# Side-chain changes in a minibinder directed at TsaE

A helix-borne tryptophan is the most distinctive residue of this site on TsaE, a tRNA threonylcarbamoyladenosine biosynthesis protein from Alphaproteobacteria. Around it lie acidic side chains and a proline-rich loop. All structures and effects described here come from computational prediction, and binding has not been measured.

Target sequence: MTVIELHDEAATAAFATRLARLARRGDVIALKGELGAGKTSFARAFIRARAGRQEEVPSPTFTLVQTYEMPELTIWHFDGFRLRDPEEGWELGIEDAFRDGVSLVEWPERFGPLIPMRRLQITLEHVGSPGAAPEARRAIIDAGPQWADRLAMLAEA

Starting binder, 67 residues: DEELREILRALAAIRTRDDARDVLRRLERAYEERGGSSRERFRGVFEFPFTLEQLLRIARAHLRSLQ

Co-folded model of the target and the binder:
């Protein structure tokens, strides 16, 4: 488990940008955190960095999924907050996403066992210490050994 | 049920094709022991309770995604 301190919003966006550049077909990136922790802002920075343009990335809280098509892959942005049953994930195309695309999954716990063990899990927490900027975050990273080299690159800053 | 709790724990920890096959085999046995039909739901370590049919589908999907 790796902890990365993100001292402001620009640091969070830079982290998301670096991760986007390292992402590969089949990657599943699970974004945990309380409402307002910055999960959608992280996903937006990620998508914009990978697309190379200023995509409008609305929160998929009500639509449950949004896709962003690129020549070589599709980014799938899921939000499980309003998911009634994890089995709804099949209808949202989650199997295709996890096989062929790059997936960003907000509220991954709502999907339960559909989230594969090979995922990278990032938990965003507010930093509550005195003197910390209000946008400061702590990113708690849980991933298997297949992410080790990429995590070392992400932690360097 | 302690056995099913362990199976669900194993489902959450699938890493290899052998893991997925083992979980699938254990779920199939549990399903057969219940007459091949059950509306009983099991939560295990998950936030949502699942039927055995749902768990079988998930295990099969994991097996398909592993090389």
């Amino acid at each position: 488990m790796t902890v990365i301190e993100l001292h402001d919003e620009a640091a969070t966006a830079a982290f998301a940008t670096r991760l986007a550049r390292l992402a590969r077909r089949g990657d599943v990136i699970a974004l945990k955190g309380e409402l307002g922790a910055g999960k959608t802002s992280f996903a937006r920075a990620f998508i914009r960095a990978r697309a190379g343009r200023q995509e409008e990335v609305p929160s998929p809280t009500f639509t449950l999924v949004q896709t962003y098509e690129m020549p070589e892959l599709t980014i799938w942005h899921f939000d499980g907050f309003r998911l009634r049953d994890p089995e709804e994930g099949w209808e949202l195309g989650i199997e295709d996403a996890f096989r062929d695309g790059v997936s960003l999954v907000e509220w991954p716990e709502r999907f339960g066992p559909l989230i594969p063990m090979r995922r990278l899990q990032i938990t965003l927490e507010h930093v509550g210490s005195p003197g910390a900027a209000p946008e400061a975050r702590r990113a708690i990273i849980d991933a298997g050994p297949q992410w080790a080299d990429r995590l070392a690159m992400l932690a360097e800053a | 049920d302690e056995e099913l709790r362990e199976i669900l724990r194993a489902l959450a920890a699938i890493r290899t094709r052998d893991d997925a096959r083992d979980v699938l085999r254990r779920l199939e046995r549990a399903y057969e022991e219940r007459g091949g039909s059950s509306r009983e739901r099991f939560r295990g370590v998950f936030e949502f309770p699942f039927t055995l049919e749902q768990l079988l589908r998930i295990a099969r999907a994991h097996l398909r995604s592993l090389q």

Each mutant is made from, and compared with, the reference, meaning the best design up to that point. The starting binder is the first reference. All changes are in the binder, and every residue cited from position 83 upward belongs to the target.

(1) A61K reduces predicted binding. In the reference, Ala61 of binder helix 3 rests against the target's Trp90. The mutant cannot be placed reliably on the target, so its contacts are unknown. A long, charged lysine may be hard to accommodate where a methyl group meets the indole ring. The change is not retained.

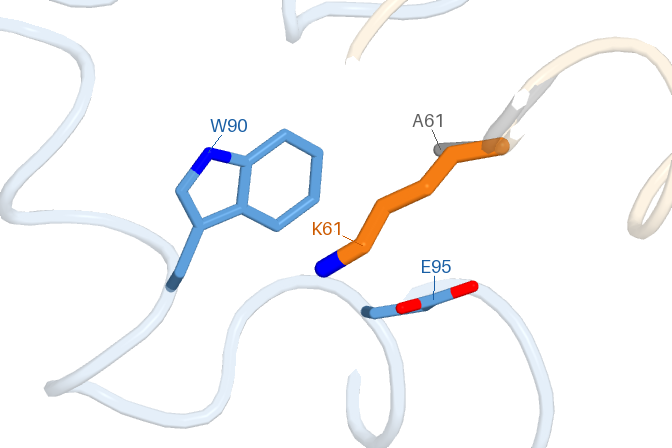
A61K near Trp90 and Glu95, with the mutant overlaid on the reference pose, the old side chain in gray, the new one in orange and target residues in blue. Throughout, dashed lines are the polar contacts of just the one model drawn; the text follows the consensus of the predictions, so the two can differ.

(2) I14F with F46W is expected to reduce affinity. Both are binder loop positions: Ile14 grazes the target's Met117, and Phe46 lies against Gly112 and Pro113. The mutant has no dependable binding mode. Either larger ring could crowd the target loop, but their effects cannot be separated, and both are dropped.

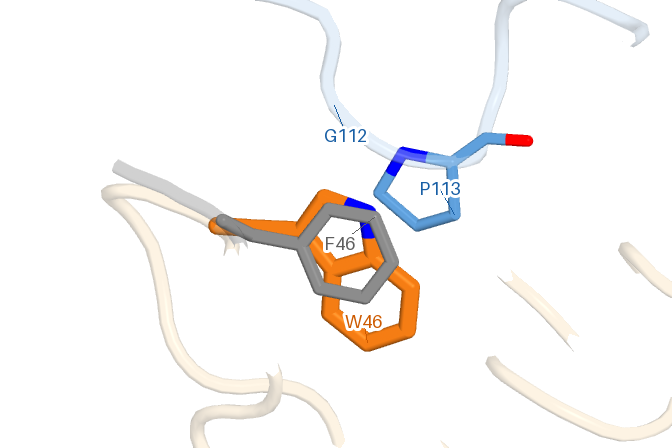
F46W beside the target's Gly112 and Pro113.

(3) With L11D and R64L, predicted binding is sharply reduced. Leu11 of helix 1 makes a nonpolar contact with the target's Pro113, while Arg64 of helix 3 forms a salt bridge to Glu95. The changes put a charge at the nonpolar contact and remove one from the ion pair. Either could matter, and the mutant's position is too uncertain to tell. The reference stands.

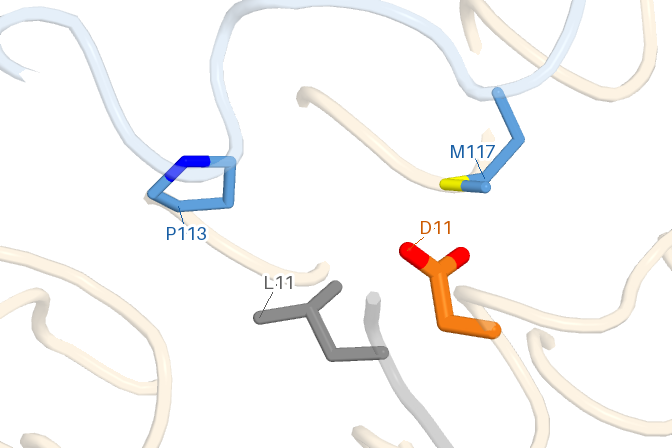
L11D near the target's Pro113 and Met117.

(4) F46M is expected to lower affinity. Methionine keeps the position hydrophobic, yet the contacts of Phe46 with the target's Gly112 and Pro113 give way to an unresolved binding mode. Glycine and proline offer a shallow surface, which a flat, rigid phenyl ring probably fits better than a flexible chain. Phe46 is kept.

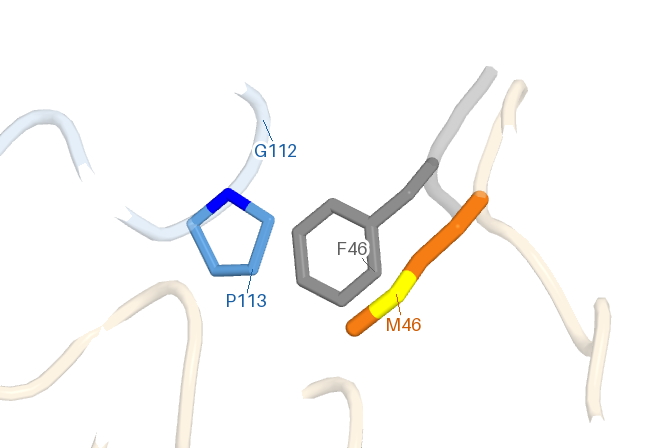
F46M beside the target's Gly112 and Pro113.

(5) R15Y improves predicted binding. In the binder loop after helix 1, Arg15 contacts only the target's Met117. Tyr15 keeps that contact, reaches Arg118 and Pro145, and hydrogen-bonds to both the backbone and side chain of Gln146. A ring tipped with a hydroxyl seems well suited to this mixed nonpolar and polar patch. Elsewhere, Ala61 comes against Glu95 and Arg57 loses its salt bridge to Glu87. This mutant becomes the reference.

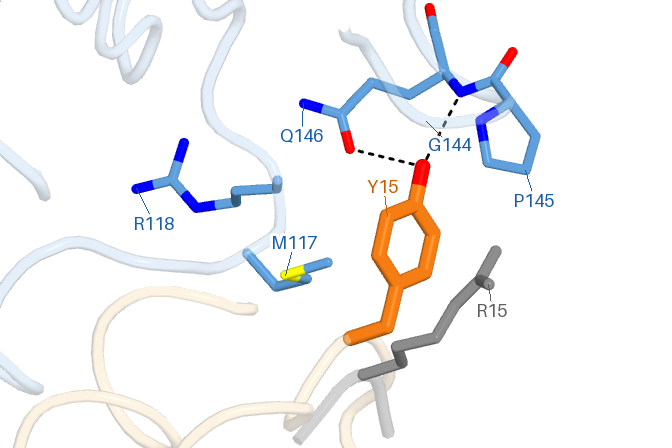
R15Y among the target's Met117, Arg118, Pro145 and Gln146.

(6) F48K with F50M greatly reduces predicted binding. In the loop preceding binder helix 3, Phe48 lies against the target's Asp85 and Pro86, and Phe50 spans Pro86 and Pro113. No reliable complex emerges with both rings gone. Lost cover over the prolines is a plausible cause, although neither change is isolated. Neither is kept.

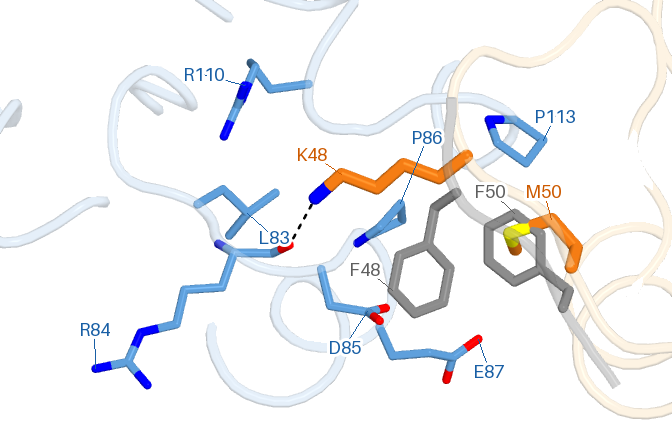
F48K and F50M near the target's Asp85, Pro86 and Pro113.

(7) Y15R with F48Y is expected to reduce affinity. Restoring Arg15 gives up the target's Arg118, Pro145 and Gln146, leaving only Met117. Tyr48 preserves the contacts with Asp85 and Pro86 and adds a hydrogen bond to Asp85. That bond apparently does not make up for undoing the gain of mutant 5, and the reference stays.

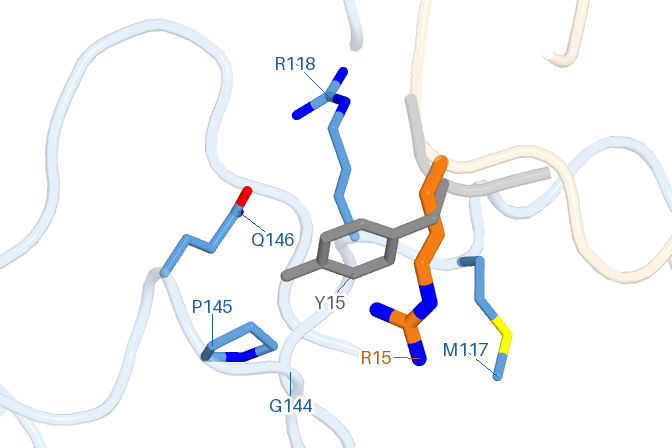
Y15R among the target's Met117, Arg118, Pro145 and Gln146.

(8) For Y15R with A61N, predicted binding is essentially unchanged. Arg15 only brushes the target's Met117, while Asn61 trades alanine's contacts with Trp90 and Glu95 for a hydrogen bond to Glu95. Helix 3 also changes partners: Arg57 replaces Arg64 in pairing with Glu95, Gln54 moves from Glu87 to Trp90, and His62 leaves Pro116. The short, polar asparagine may offset the loss of Tyr15, but it is not tested alone. The reference is retained.

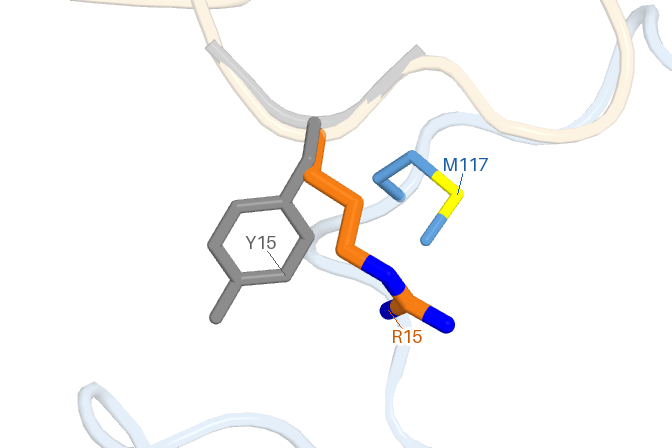
Y15R near the target's Met117, with the reference binder overlaid on the mutant pose.

(9) Predicted binding is reduced by A13Y with Y15T. Tyr13, in helix 1, makes fuller contact with the target's Met117 than alanine does. Thr15, however, only skims Met117 and no longer reaches Arg118, Pro145 or Gln146, and Ala61 parts from Glu95. A tyrosine two positions earlier does not seem to substitute for Tyr15. Both changes are discarded.

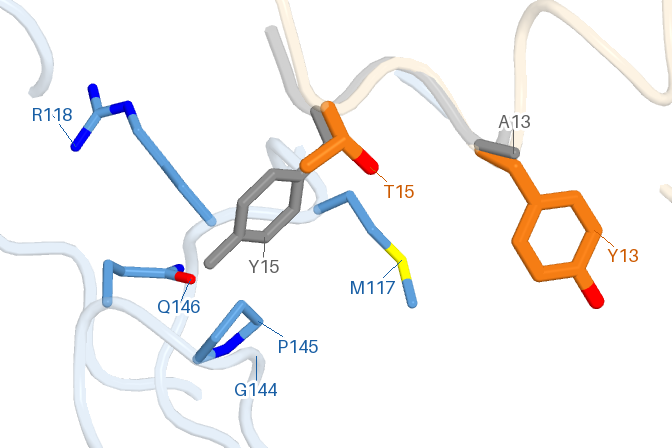
Y15T and A13Y near the target's Met117, Arg118, Pro145 and Gln146.

(10) Y31K with F48I is expected to enhance affinity greatly. Position 31, in helix 2, has no persistent target contact as either residue. Ile48 lies against the target's Leu83 and Asp85, whereas Phe48 meets Asp85 and Pro86. Arg41 gains a salt bridge to Asp85, and Glu47 settles against Glu109 and Arg110. Contacts of Tyr15 with Pro145, Gln54 with Glu87 and Ala61 with Trp90 are lost. The smaller, branched isoleucine may let the loop seat more closely, though an indirect effect of Lys31 is equally untested. Both changes enter the new reference.

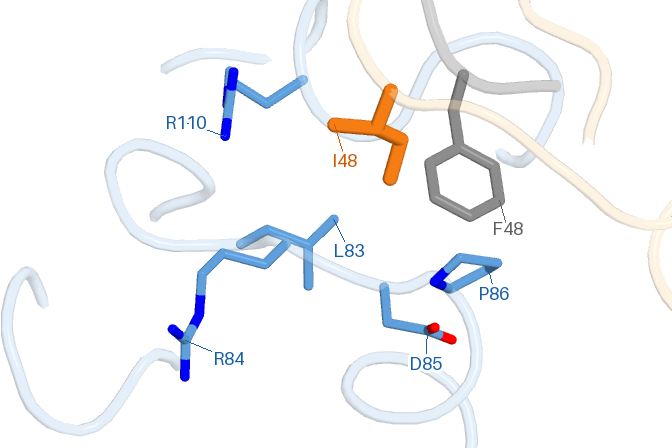
F48I near the target's Leu83, Arg84, Asp85, Pro86 and Arg110.

(11) Y15R with F46Y strongly reduces predicted binding. In this reference Tyr15 rests on the target's Met117, as does the arginine replacing it. Tyr46 keeps the Pro113 contact of Phe46 and adds Gly112. These contacts do not explain the loss. Arginine is already disfavored at position 15, and the added hydroxyl at 46 may be a further burden. The mutant is set aside.

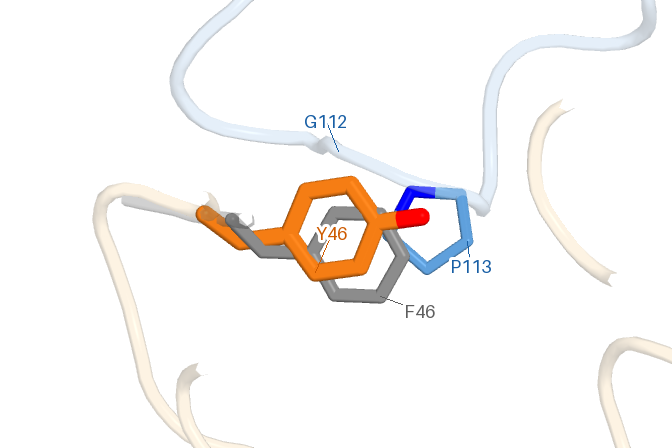
F46Y beside the target's Gly112 and Pro113.

(12) A large reduction in affinity is expected from R57F with R64K. In helix 3, Arg57 now lies along the target's Trp90 and forms a salt bridge with Glu95, which Arg64 only marginally contacts. The mutant has no trustworthy placement. Phenylalanine could meet the indole but cannot pair with a carboxylate, making R57F the likelier cause, although it is not isolated. Both arginines stay.

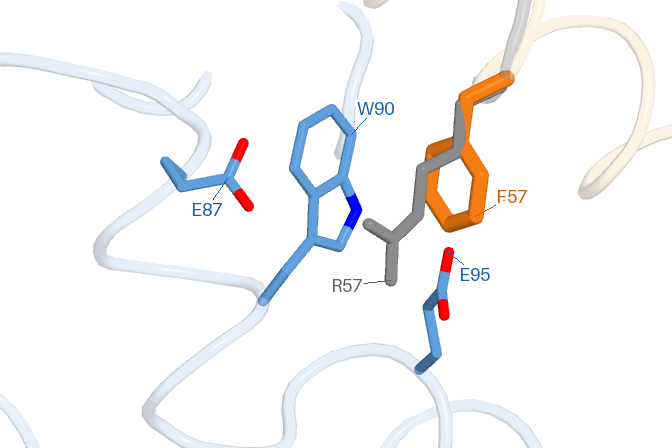
R57F near the target's Glu87, Trp90 and Glu95, with the mutant overlaid on the reference pose.

(13) F46I markedly reduces predicted binding. Phe46 sits on the target's Pro113, and with isoleucine in its place the binding mode is unresolved. As with methionine, hydrophobicity alone appears insufficient, and the branched side chain probably lacks the broad face that suits the proline. The reference is unaltered.

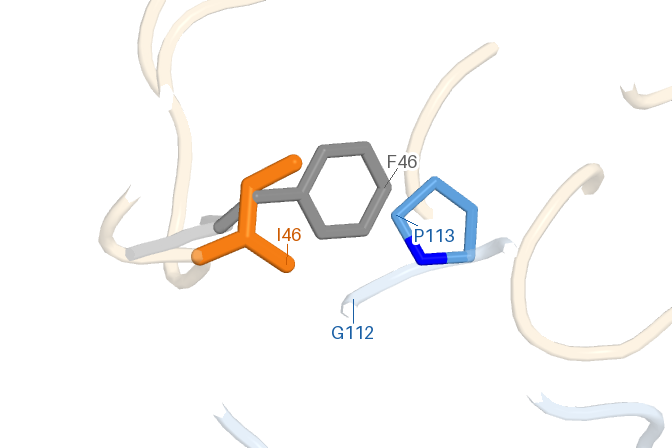
F46I beside the target's Gly112 and Pro113.

(14) With I48M and F50E, predicted binding is much reduced. Ile48 contacts the target's Leu83 and Asp85, and Phe50 bridges Pro86 and Pro113. The mutant cannot be positioned with any certainty. Glutamate would bring a charge between nonpolar rings on an already acidic surface, which seems the more disruptive change, but Met48 may contribute. Neither is carried forward.

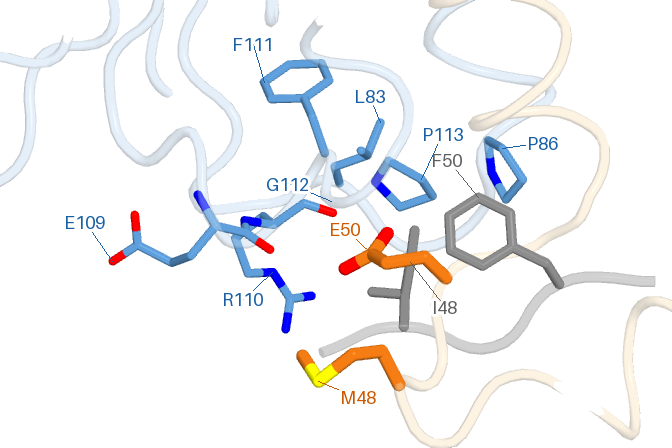
I48M and F50E near the target's Leu83, Pro86, Arg110 and Pro113, with the mutant overlaid on the reference pose.

(15) A12V with F46L is expected to reduce affinity substantially. Ala12 of helix 1 lightly contacts the target's Met117, and Phe46 covers Pro113. The mutant yields no reliable complex. The result agrees with the other aliphatic replacements of Phe46, although the bulkier, less helix-favoring Val12 could add to the loss. Both changes are dropped.

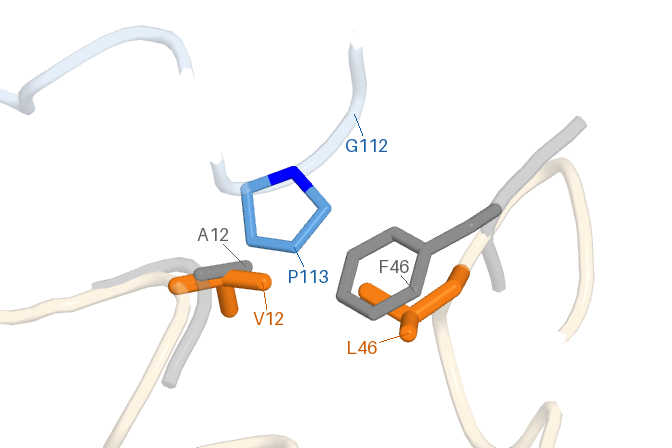
F46L and A12V, with the target's Gly112 and Pro113.

(16) H62Y greatly reduces predicted binding. His62 of helix 3 hydrogen-bonds to the backbone of the target's Pro113 and leans on Pro116. Tyr62 keeps both interactions and adds a hydrogen bond to the Ile115 backbone. Ile48 also gains Arg84 and Pro86, and Gln54 bonds to Glu87. These added contacts do not account for the outcome; the longer ring may simply fit less well. His62 remains.

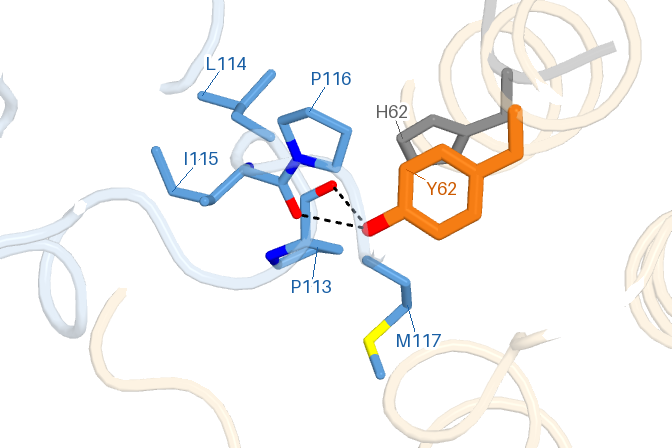
H62Y beside the target loop from Pro113 to Met117.

(17) L8Q with D19E is expected to enhance affinity. Neither position, in helices 1 and 2 respectively, contacts the target consistently before or after the change. Elsewhere, Arg41 gains a hydrogen bond to the backbone of the target's Arg84, Ile48 comes against Arg84, and Glu47 loses a salt bridge to Arg110. The effect is presumably indirect, perhaps through helix stability or arrangement, and cannot be assigned to either change. This mutant becomes the reference.

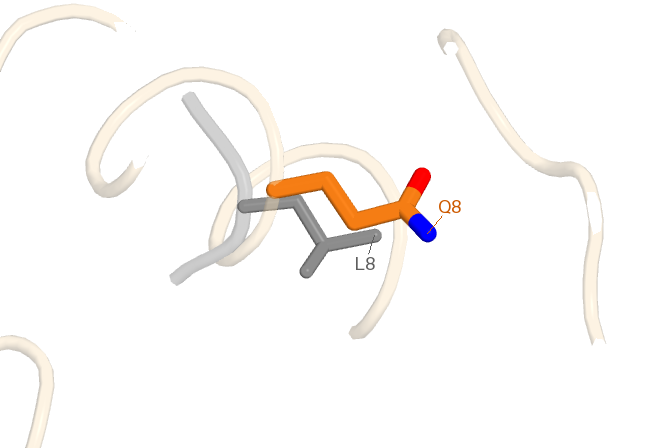
L8Q, with no target residue close enough to be drawn.

(18) Predicted binding is strongly reduced by L11V with Y15L. The shorter Val11 no longer reaches the target's Pro113. Leu15 lies against that proline instead, giving up the contact of Tyr15 with Pro145 and its hydrogen bond to Gln146. Arg41 and Gln54 also lose hydrogen bonds, to the Arg84 backbone and Asp85 respectively. New salt bridges from Glu47 to Arg110 and from Arg57 to Glu87 apparently do not compensate. Either change could be responsible, and the reference stands.

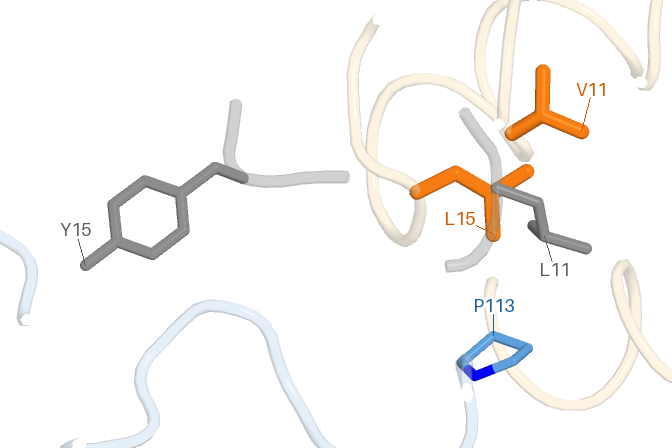
Y15L and L11V near the target's Pro113, with the reference binder overlaid on the mutant pose.

(19) A12M with F50N is expected to lower affinity considerably. Position 12 stays at the fringe of the interface, near the target's Met117. Asn50 only grazes Pro86 and Pro113, both of which Phe50 covers. Gln54 also loses Pro86 and Trp90, and Arg41 its bond to the Arg84 backbone, despite small gains by residues 46 to 48. A short, polar side chain probably leaves the space between the prolines underfilled, though Met12 is not excluded as a cause. Neither change is adopted.

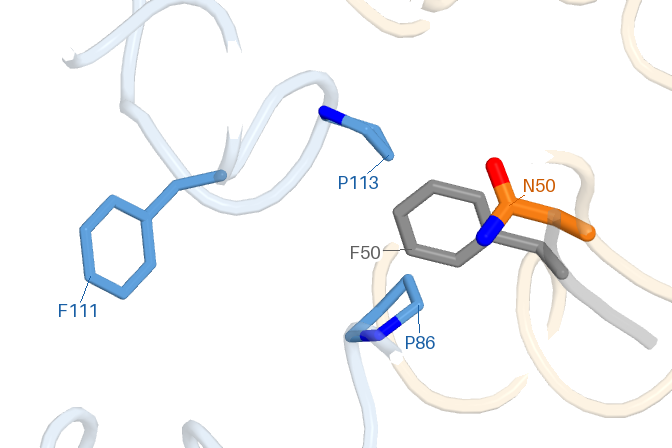
F50N near the target's Pro86, Phe111 and Pro113.

The best design overall is mutant 17, which carries L8Q, R15Y, D19E, Y31K and F48I. Its interface is modelled with confidence, and its predicted binding is much improved over that of the starting binder.

Final binder: DEELREIQRALAAIYTRDEARDVLRRLERAKEERGGSSRERFRGVFEIPFTLEQLLRIARAHLRSLQ

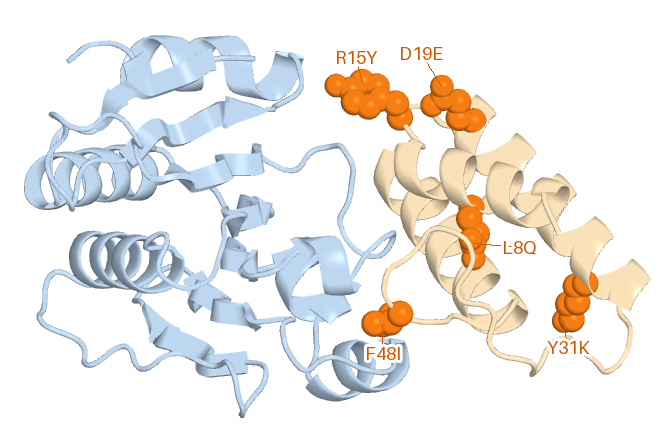
The final complex, with the target in pale blue, the binder in pale orange and side chains that differ from the start as orange spheres.

The predictions favor a binder that surrounds the target's Pro113 with closely fitted side chains. Leu11, Phe46, Phe50 and Ile58 supply nonpolar cover, with Phe50 extending to Pro86 and Ile58 to Trp90 and Leu114, while His62 bonds to the Pro113 backbone. The evidence is most direct for phenylalanine at 46 and histidine at 62. Leu11 and Phe50 are replaced only in pairs of changes, and Ile58 is never varied.

Around this core, the favored residues combine surface contact with polar bonds. Tyr15 meets the target's Pro145 and Gln146, Arg57 joins Trp90 to Glu95, and Arg41 and Gln54 engage Asp85. Ile48 fits against Leu83 to Asp85, although its predicted benefit is inseparable from that of Lys31.

The predictions argue against aliphatic or larger aromatic residues at 46, lysine at 61 and tyrosine at 62, and, less directly, against charged or small polar residues at 11 and 50. Extra contacts do not by themselves improve predicted binding, and positions away from the interface can still influence it.